Engineer: A phenylalanine stands out among the charged and polar residues of this site on a DUF1643 domain-containing protein from unclassified Gammaproteobacteria.

The target is MEYQTQKARFSRCRKFRYTLERSWKTGNGTVLFVGLNPSTADHHEDDPTIRRCVRFARDWGFNKLIVANLFAYRATYPEELLNAQEPVGSQNDIWIQRSYRSAQLAVACWGNHGSHIDRSTHIRQQLPRLHYLKMNHSGQPAHPLFLRATATPLLWH

The starting minibinder is MTKKQKKKVKKLKKQAKKELKKIKKQRKKSTGPNALANYEDSVERTLIILLLRIDRALGGKLKDIDPILDFLQKILDD

The two are predicted to dock like this:
């Protein structure tokens, strides 16, 4: 995938990633995905989750993707996240709000662990027009890797 | 994929199948208000870990996850 821009915003200690951005030539407008937490993989290359979100964004006609997370703490496995002290990150809510304001569509996709430290409830209260692709039986929006590329956003009431 | 990559992917799928069968067995024994949500959480974790491991085995070049999702869905439906 050839991008016009590739950006990421890290904490100084680099244990937290607040946003990741990708843009390309075709399409119009920005979509925000709010996931659980970033992986520890190199931000120069997309992981499978980012590739799936880019596919959704392109298919829906957007030209820019922003990825933010309930927790900015970089971890590959959920156990690392659940055991982390202060996993949200001090600037994370600020960056979520900025990203939300710039996006024409906001999609929650953080999975069943979104209830950890009440984060899903907190972010839902702050972002009034969140969407989801599929709702798990837990009441949490499904992770993007669970979903076929044909999924479409639904408003979360 | 190379022959080596195909063998590694097959091994990873076999391990995930084994884990999903354990999760299904434990689901049948589980009761209470959180049983379904705990089952879904365990399945979701297994699927995400499998996809990340396959992507790593392919050098970060896993392009289409739908066949892997089909494989796992067959196990869950069984």
């Amino acid at each position: 995938m050839e991008y016009q821009t590739q950006k990421a915003r890290f904490s100084r200690c680099r244990k937290f990633r607040y946003t990741l951005e990708r843009s390309w030539k075709t399409g119009n407008g920005t979509v925000l995905f709010v996931g659980l937490n970033p992986s520890t993989a190199d931000h120069h290359e997309d992981d499978p989750t980012i590739r799936r979100c880019v596919r959704f964004a392109r298919d829906w006609g957007f030209n820019k993707l922003i990825v933010a997370n309930l927790f900015a703490y970089r971890a590959t496995y959920p156990e690392e996240l659940l055991n982390a002290q202060e996993p949200v990150g001090s600037q994370n809510d600020i960056w979520i709000q900025r990203s939300y304001r710039s996006a024409q569509l906001a999609v929650a996709c953080w999975g069943n662990h979104g209830s950890h430290i009440d984060r899903s409830t907190h972010i839902r209260q702050q972002l009034p027009r969140l969407h989801y692709l599929k709702m798990n039986h837990s009441g949490q929006p499904a992770h993007p890797l669970f979903l076929r590329a044909t999924a479409t956003p639904l408003l979360w009431h | 994929m190379t022959k080596k990559q195909k063998k590694k992917v097959k091994k990873l799928k076999k391990q995930a199948k084994k884990e999903l069968k354990k999760i299904k067995k434990q689901r049948k024994k589980s009761t209470g208000p959180n049983a379904l949500a705990n089952y879904e959480d365990s399945v979701e974790r297994t699927l995400i870990i499998l996809l990340l491991r396959i992507d790593r085995a392919l050098g970060g070049k896993l392009k289409d996850i739908d066949p892997i999702l089909d494989f796992l869905q067959k196990i869950l439906d069984d």

How does the binder meet it?

Analyst: That is the target's F146, touched by V43, E44 and L47 of binder helix 2. Binder helix 3 faces the target's R52 and R148. Every structure and binding effect here is a computational prediction, not a measurement.

Engineer: What do E40Q, I48M, I49V and L51F do together in helix 2?

Analyst: They are expected to reduce affinity. In the parent, E40 hydrogen-bonds to the target's H137, while I48, I49 and L51 rest against its H143, Y77 and L145. The mutant cannot be placed reliably, so its contacts offer no explanation.

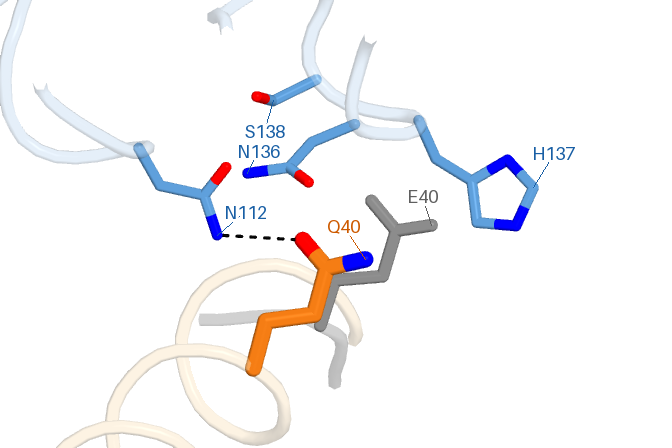
E40Q near the target's N112, N136, H137 and S138, with the old side chain gray, the new orange and target residues blue. The close-ups each come from a single predicted structure, whose polar contacts are dashed; the text counts only contacts that most of the models share.

Engineer: And R45M in helix 2 with D66L in helix 3?

Analyst: This pair is also expected to reduce affinity. Uncharged side chains cannot keep the parent's salt bridges, from R45 to the target's E79 and from D66 to its R52. That is a plausible cause, though the mutant's placement is uncertain.

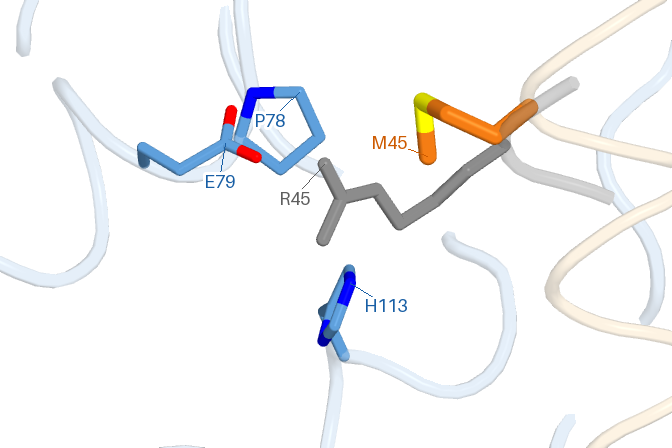
R45M beside the target's P78, E79 and H113.

Engineer: What about L52Y, in helix 2?

Analyst: It is expected to enhance affinity greatly. Leucine meets only the target's P48. Tyrosine keeps that contact, reaches D47 and L145, and hydrogen-bonds to D47 and T49. A broad ring tipped with a hydroxyl seems to suit this partly greasy, partly polar patch. This mutant becomes the parent.

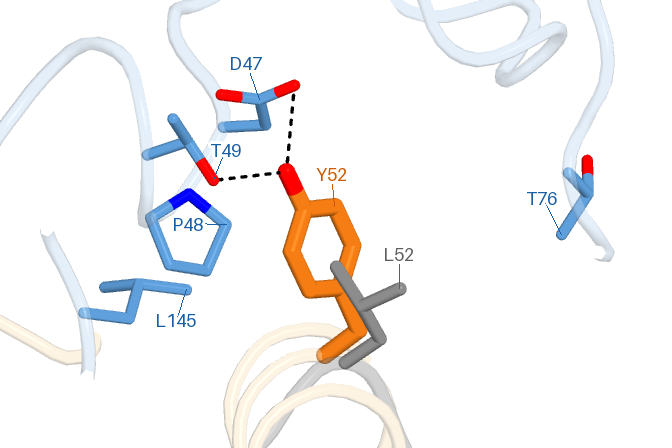
L52Y among the target's D47, P48, T49, T76 and L145.

Engineer: How does E40Q fare alone?

Analyst: Expect it to reduce affinity sharply. Glutamate lies against the target's N136 and H137, hydrogen-bonding to the histidine's backbone and side chain. Glutamine only grazes H137, and binder V43 loses the target's F146. The two side chains are similar in size, so this loop probably favors the charged, hydrogen-bond-accepting carboxylate.

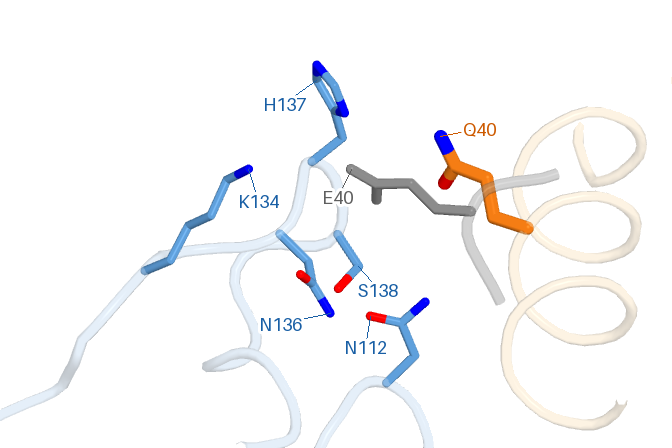
E40Q with the target's N112, K134, N136, H137 and S138.

Engineer: Suppose E40Q comes with its neighbor D41A?

Analyst: Again, the mutant is expected to reduce affinity greatly. Q40 merely brushes the target's N112, H137 and S138. Position 41 shifts from the target's N112 to H113, and binder L69 gains F146. Since E40Q alone fares similarly, this says little about the alanine.

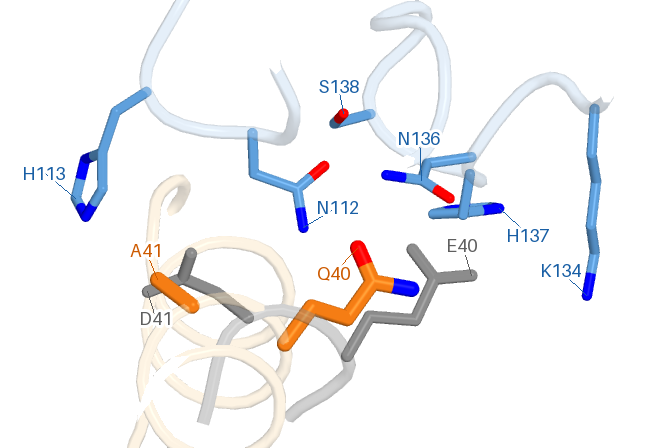
E40Q and D41A near the target's N112, H113, K134, N136, H137 and S138.

Engineer: What of L36F in helix 2 with L69A in helix 3?

Analyst: Together they are expected to reduce affinity. F36 sits against the target's H137, as leucine does. A69 gives up the target's R148 and touches F146, which also gains binder L51 and L72 but loses V43. The shorter side chain may leave R148 less supported, but neither mutation is isolated here.

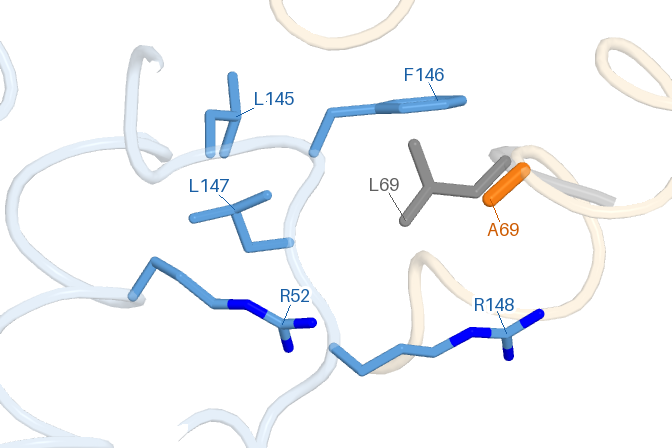
L69A with the target's R52, L145, F146, L147 and R148.

Engineer: How does Y52H compare with the parent?

Analyst: The swap is expected to reduce affinity substantially. Histidine makes only glancing contact with the target's D47, P48, T49 and L145, and the tyrosine's hydrogen bonds disappear. The smaller ring is probably too short to fill the patch and reach D47 and T49 together.

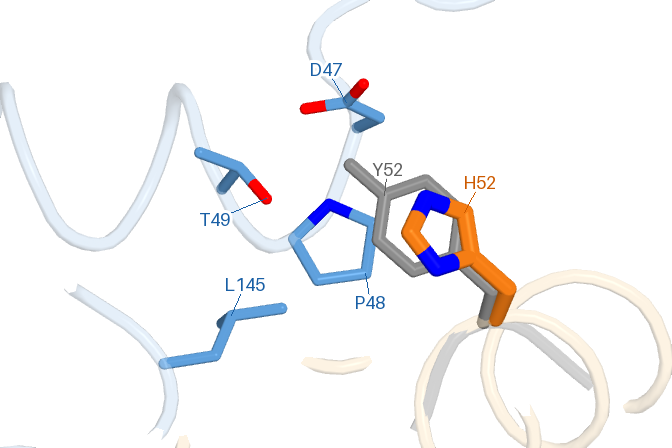
Y52H beside the target's D47, P48, T49 and L145.

Engineer: Take S42A, I48V and L51A in helix 2, plus Q73E in helix 3.

Analyst: That set is expected to enhance affinity. Position 42 has no lasting target contact either way. V48 keeps the target's H143, while A51 only skims P48 and L145, loosening leucine's hold on the latter. E73 forms a salt bridge with the target's R148 where glutamine had no steady partner, and binder L69 gains F146. The bridge is an appealing explanation, but the credit belongs to the group, which is carried forward.

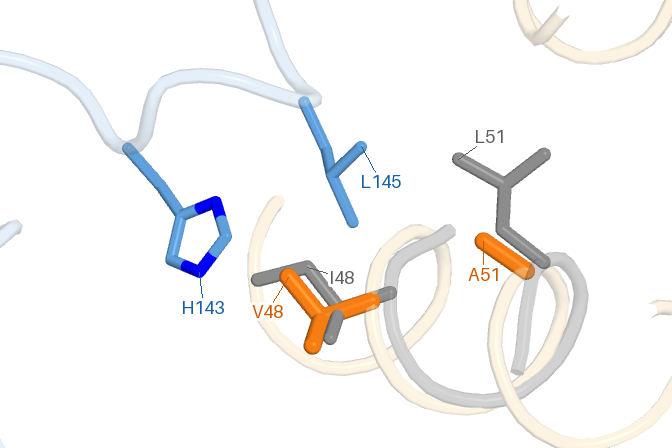
I48V and L51A near the target's H143 and L145.

Engineer: Then L47F, V48I, Y52I and E73Q?

Analyst: They are expected to reduce affinity markedly. F47 and I48 keep their target partners, F146 and H143. I52 touches T76 instead of the tyrosine's patch and has no hydroxyl for hydrogen bonding, while Q73 drops the bridge to the target's R148. Either loss could contribute.

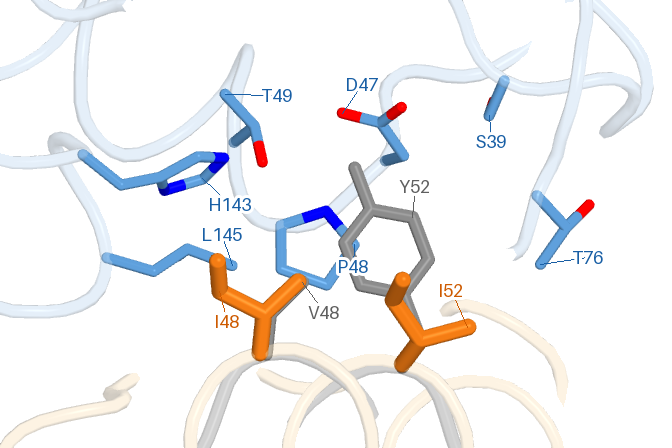
Y52I and V48I with the target's S39, D47, P48, T49, T76, H143 and L145.

Engineer: What does E40Q do in this parent?

Analyst: Here it is expected to reduce affinity, though less steeply than before. Glutamine still touches the target's H137 and bonds to its backbone, but loses the side-chain hydrogen bond and the N136 contact. An amide appears to be only a partial substitute.

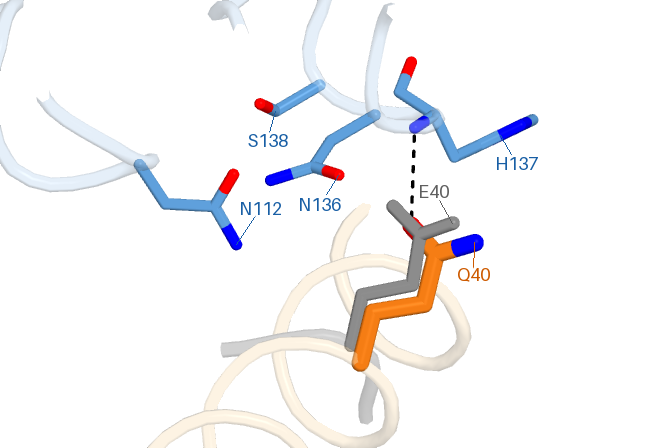
E40Q beside the target's N112, N136, H137 and S138.

Engineer: And D41A with I65V, in helix 3?

Analyst: This combination is expected to enhance affinity. A41 stays against the target's N112, and V65 keeps L145 while releasing R52. Elsewhere, binder E40 gains a salt bridge with the target's K134 and contact with F146, and E44 gains a hydrogen bond to N112. Smaller side chains may let the glutamates settle closer, though either mutation could be responsible. Both join the parent.

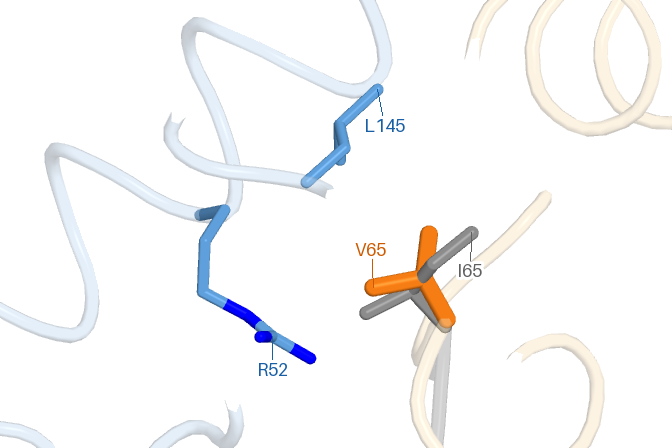
I65V near the target's R52 and L145.

Engineer: What about L36F by itself?

Analyst: It is expected to leave affinity essentially unchanged. Either side chain leans on the target's H137, and the ring finds no new partner, so L36 stays. This hints that L69A drives the loss in the earlier pair, although the parent differs.

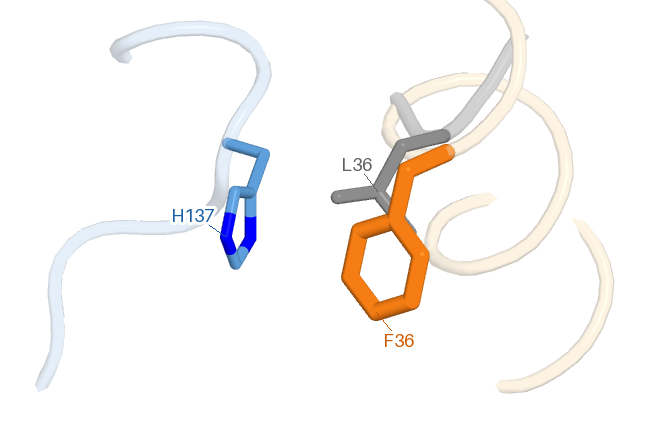
L36F beside the target's H137.

Engineer: How does D66V fare?

Analyst: It is expected to reduce affinity severely. Aspartate forms a salt bridge with the target's R52, lies against R148 and shares a backbone hydrogen bond with it. Valine scarcely reaches R148. Binder D64 also loses its bridge to R52, and E40 loses K134 and F146. An acid between these arginines seems to steady the wider interface.

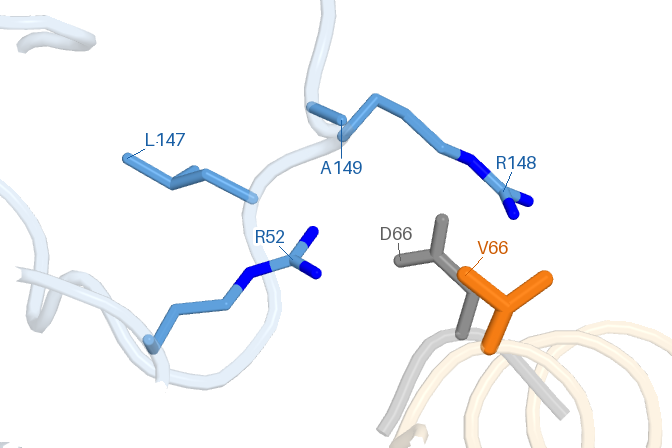
D66V among the target's R52, L147, R148 and A149.

Engineer: What happens with L36K and E40T?

Analyst: The pair is expected to reduce affinity greatly. K36 still meets the target's H137, but T40 retains only N136, losing F146, the K134 bridge and the H137 hydrogen bonds. Binder D66 stops resting on the target's R148, while L62 gains P48. Short, neutral threonine is the likelier cause, given the E40Q results, though lysine may contribute.

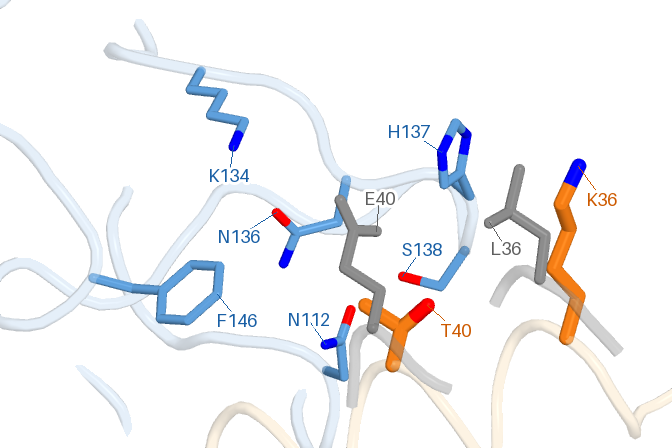
E40T and L36K with the target's N112, K134, N136, H137, S138 and F146.

Engineer: And E44M, R45S, D55E and L69F?

Analyst: These are expected to reduce affinity sharply, and the mutant's position on the target is unclear. In the parent, E44 hydrogen-bonds to the target's N112, N136 and H143 backbone, and R45 pairs with E79. D55 meets the target's P48 and R51, and L69 its F146 and R148. Methionine and serine cannot reproduce the glutamate's network or the arginine's bridge, but no mutation can be singled out.

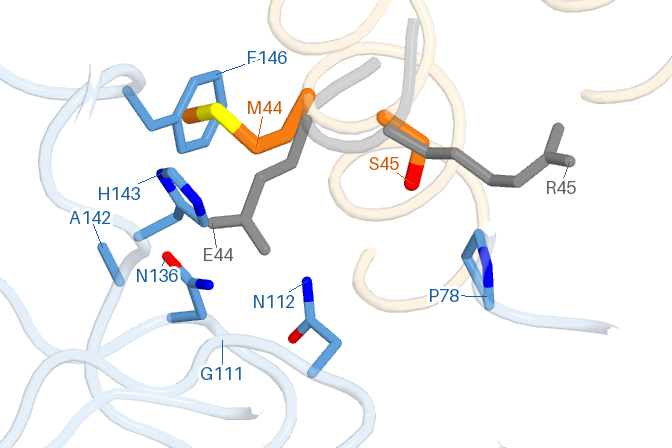
E44M and R45S, laid onto the earlier design's pose, with the target's P78, G111, N112, N136, A142, H143 and F146.

Engineer: What about L36M, E44K, Y52H and L69D?

Analyst: This mutant is expected to reduce affinity heavily. M36 and D69 have no stable target contacts, and K44 keeps only the target's F146. H52 touches the target's D47 and P48 and bonds to T49, but loses L145 and the D47 hydrogen bond. Binder A37, V48 and V65 find new contacts, while A37 loses the target's S138 and E40 loses K134 and the H137 backbone. The damage looks widely shared.

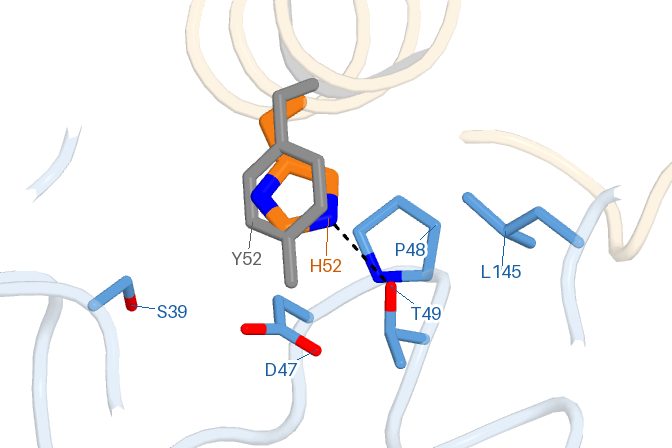
Y52H near the target's S39, D47, P48, T49 and L145.

Engineer: Which design comes out best?

Analyst: The parent carrying D41A, S42A, I48V, L51A, L52Y, I65V and Q73E. It is expected to enhance affinity greatly over the start, and its interface is predicted with confidence.

Its sequence is MTKKQKKKVKKLKKQAKKELKKIKKQRKKSTGPNALANYEAAVERTLVILAYRIDRALGGKLKDVDPILDFLEKILDD

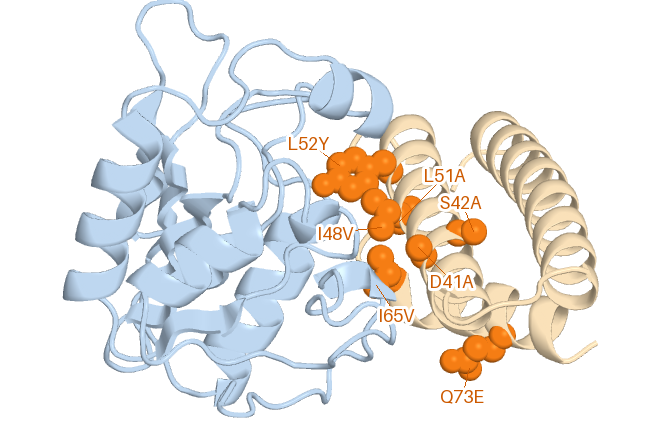
The final complex, with the target pale blue, the binder pale orange and side chains that differ from the start as orange spheres.

Engineer: So what does this target want from a binder?

Analyst: Most clearly, the predictions favor tyrosine at binder position 52 for the target's D47, P48, T49 and L145, glutamate at 40 for its K134 and H137, and aspartate at 66 for its R52 and R148. Single mutations support each.

With less direct evidence, they favor E44 for the polar groups around the target's N112, R45 opposite its E79, and acids at binder 55, 64, 70 and 73 facing its arginines. Binder V43, L47 and L69 give the target's F146 hydrophobic cover. Smaller residues at 41, 42, 48, 51 and 65 are favored only within combinations, and 36 takes leucine or phenylalanine.

They argue against neutralizing E40 or D66 and against shortening Y52. Even a swap as mild as glutamate to glutamine is expected to reduce affinity when it disturbs a hydrogen-bond network.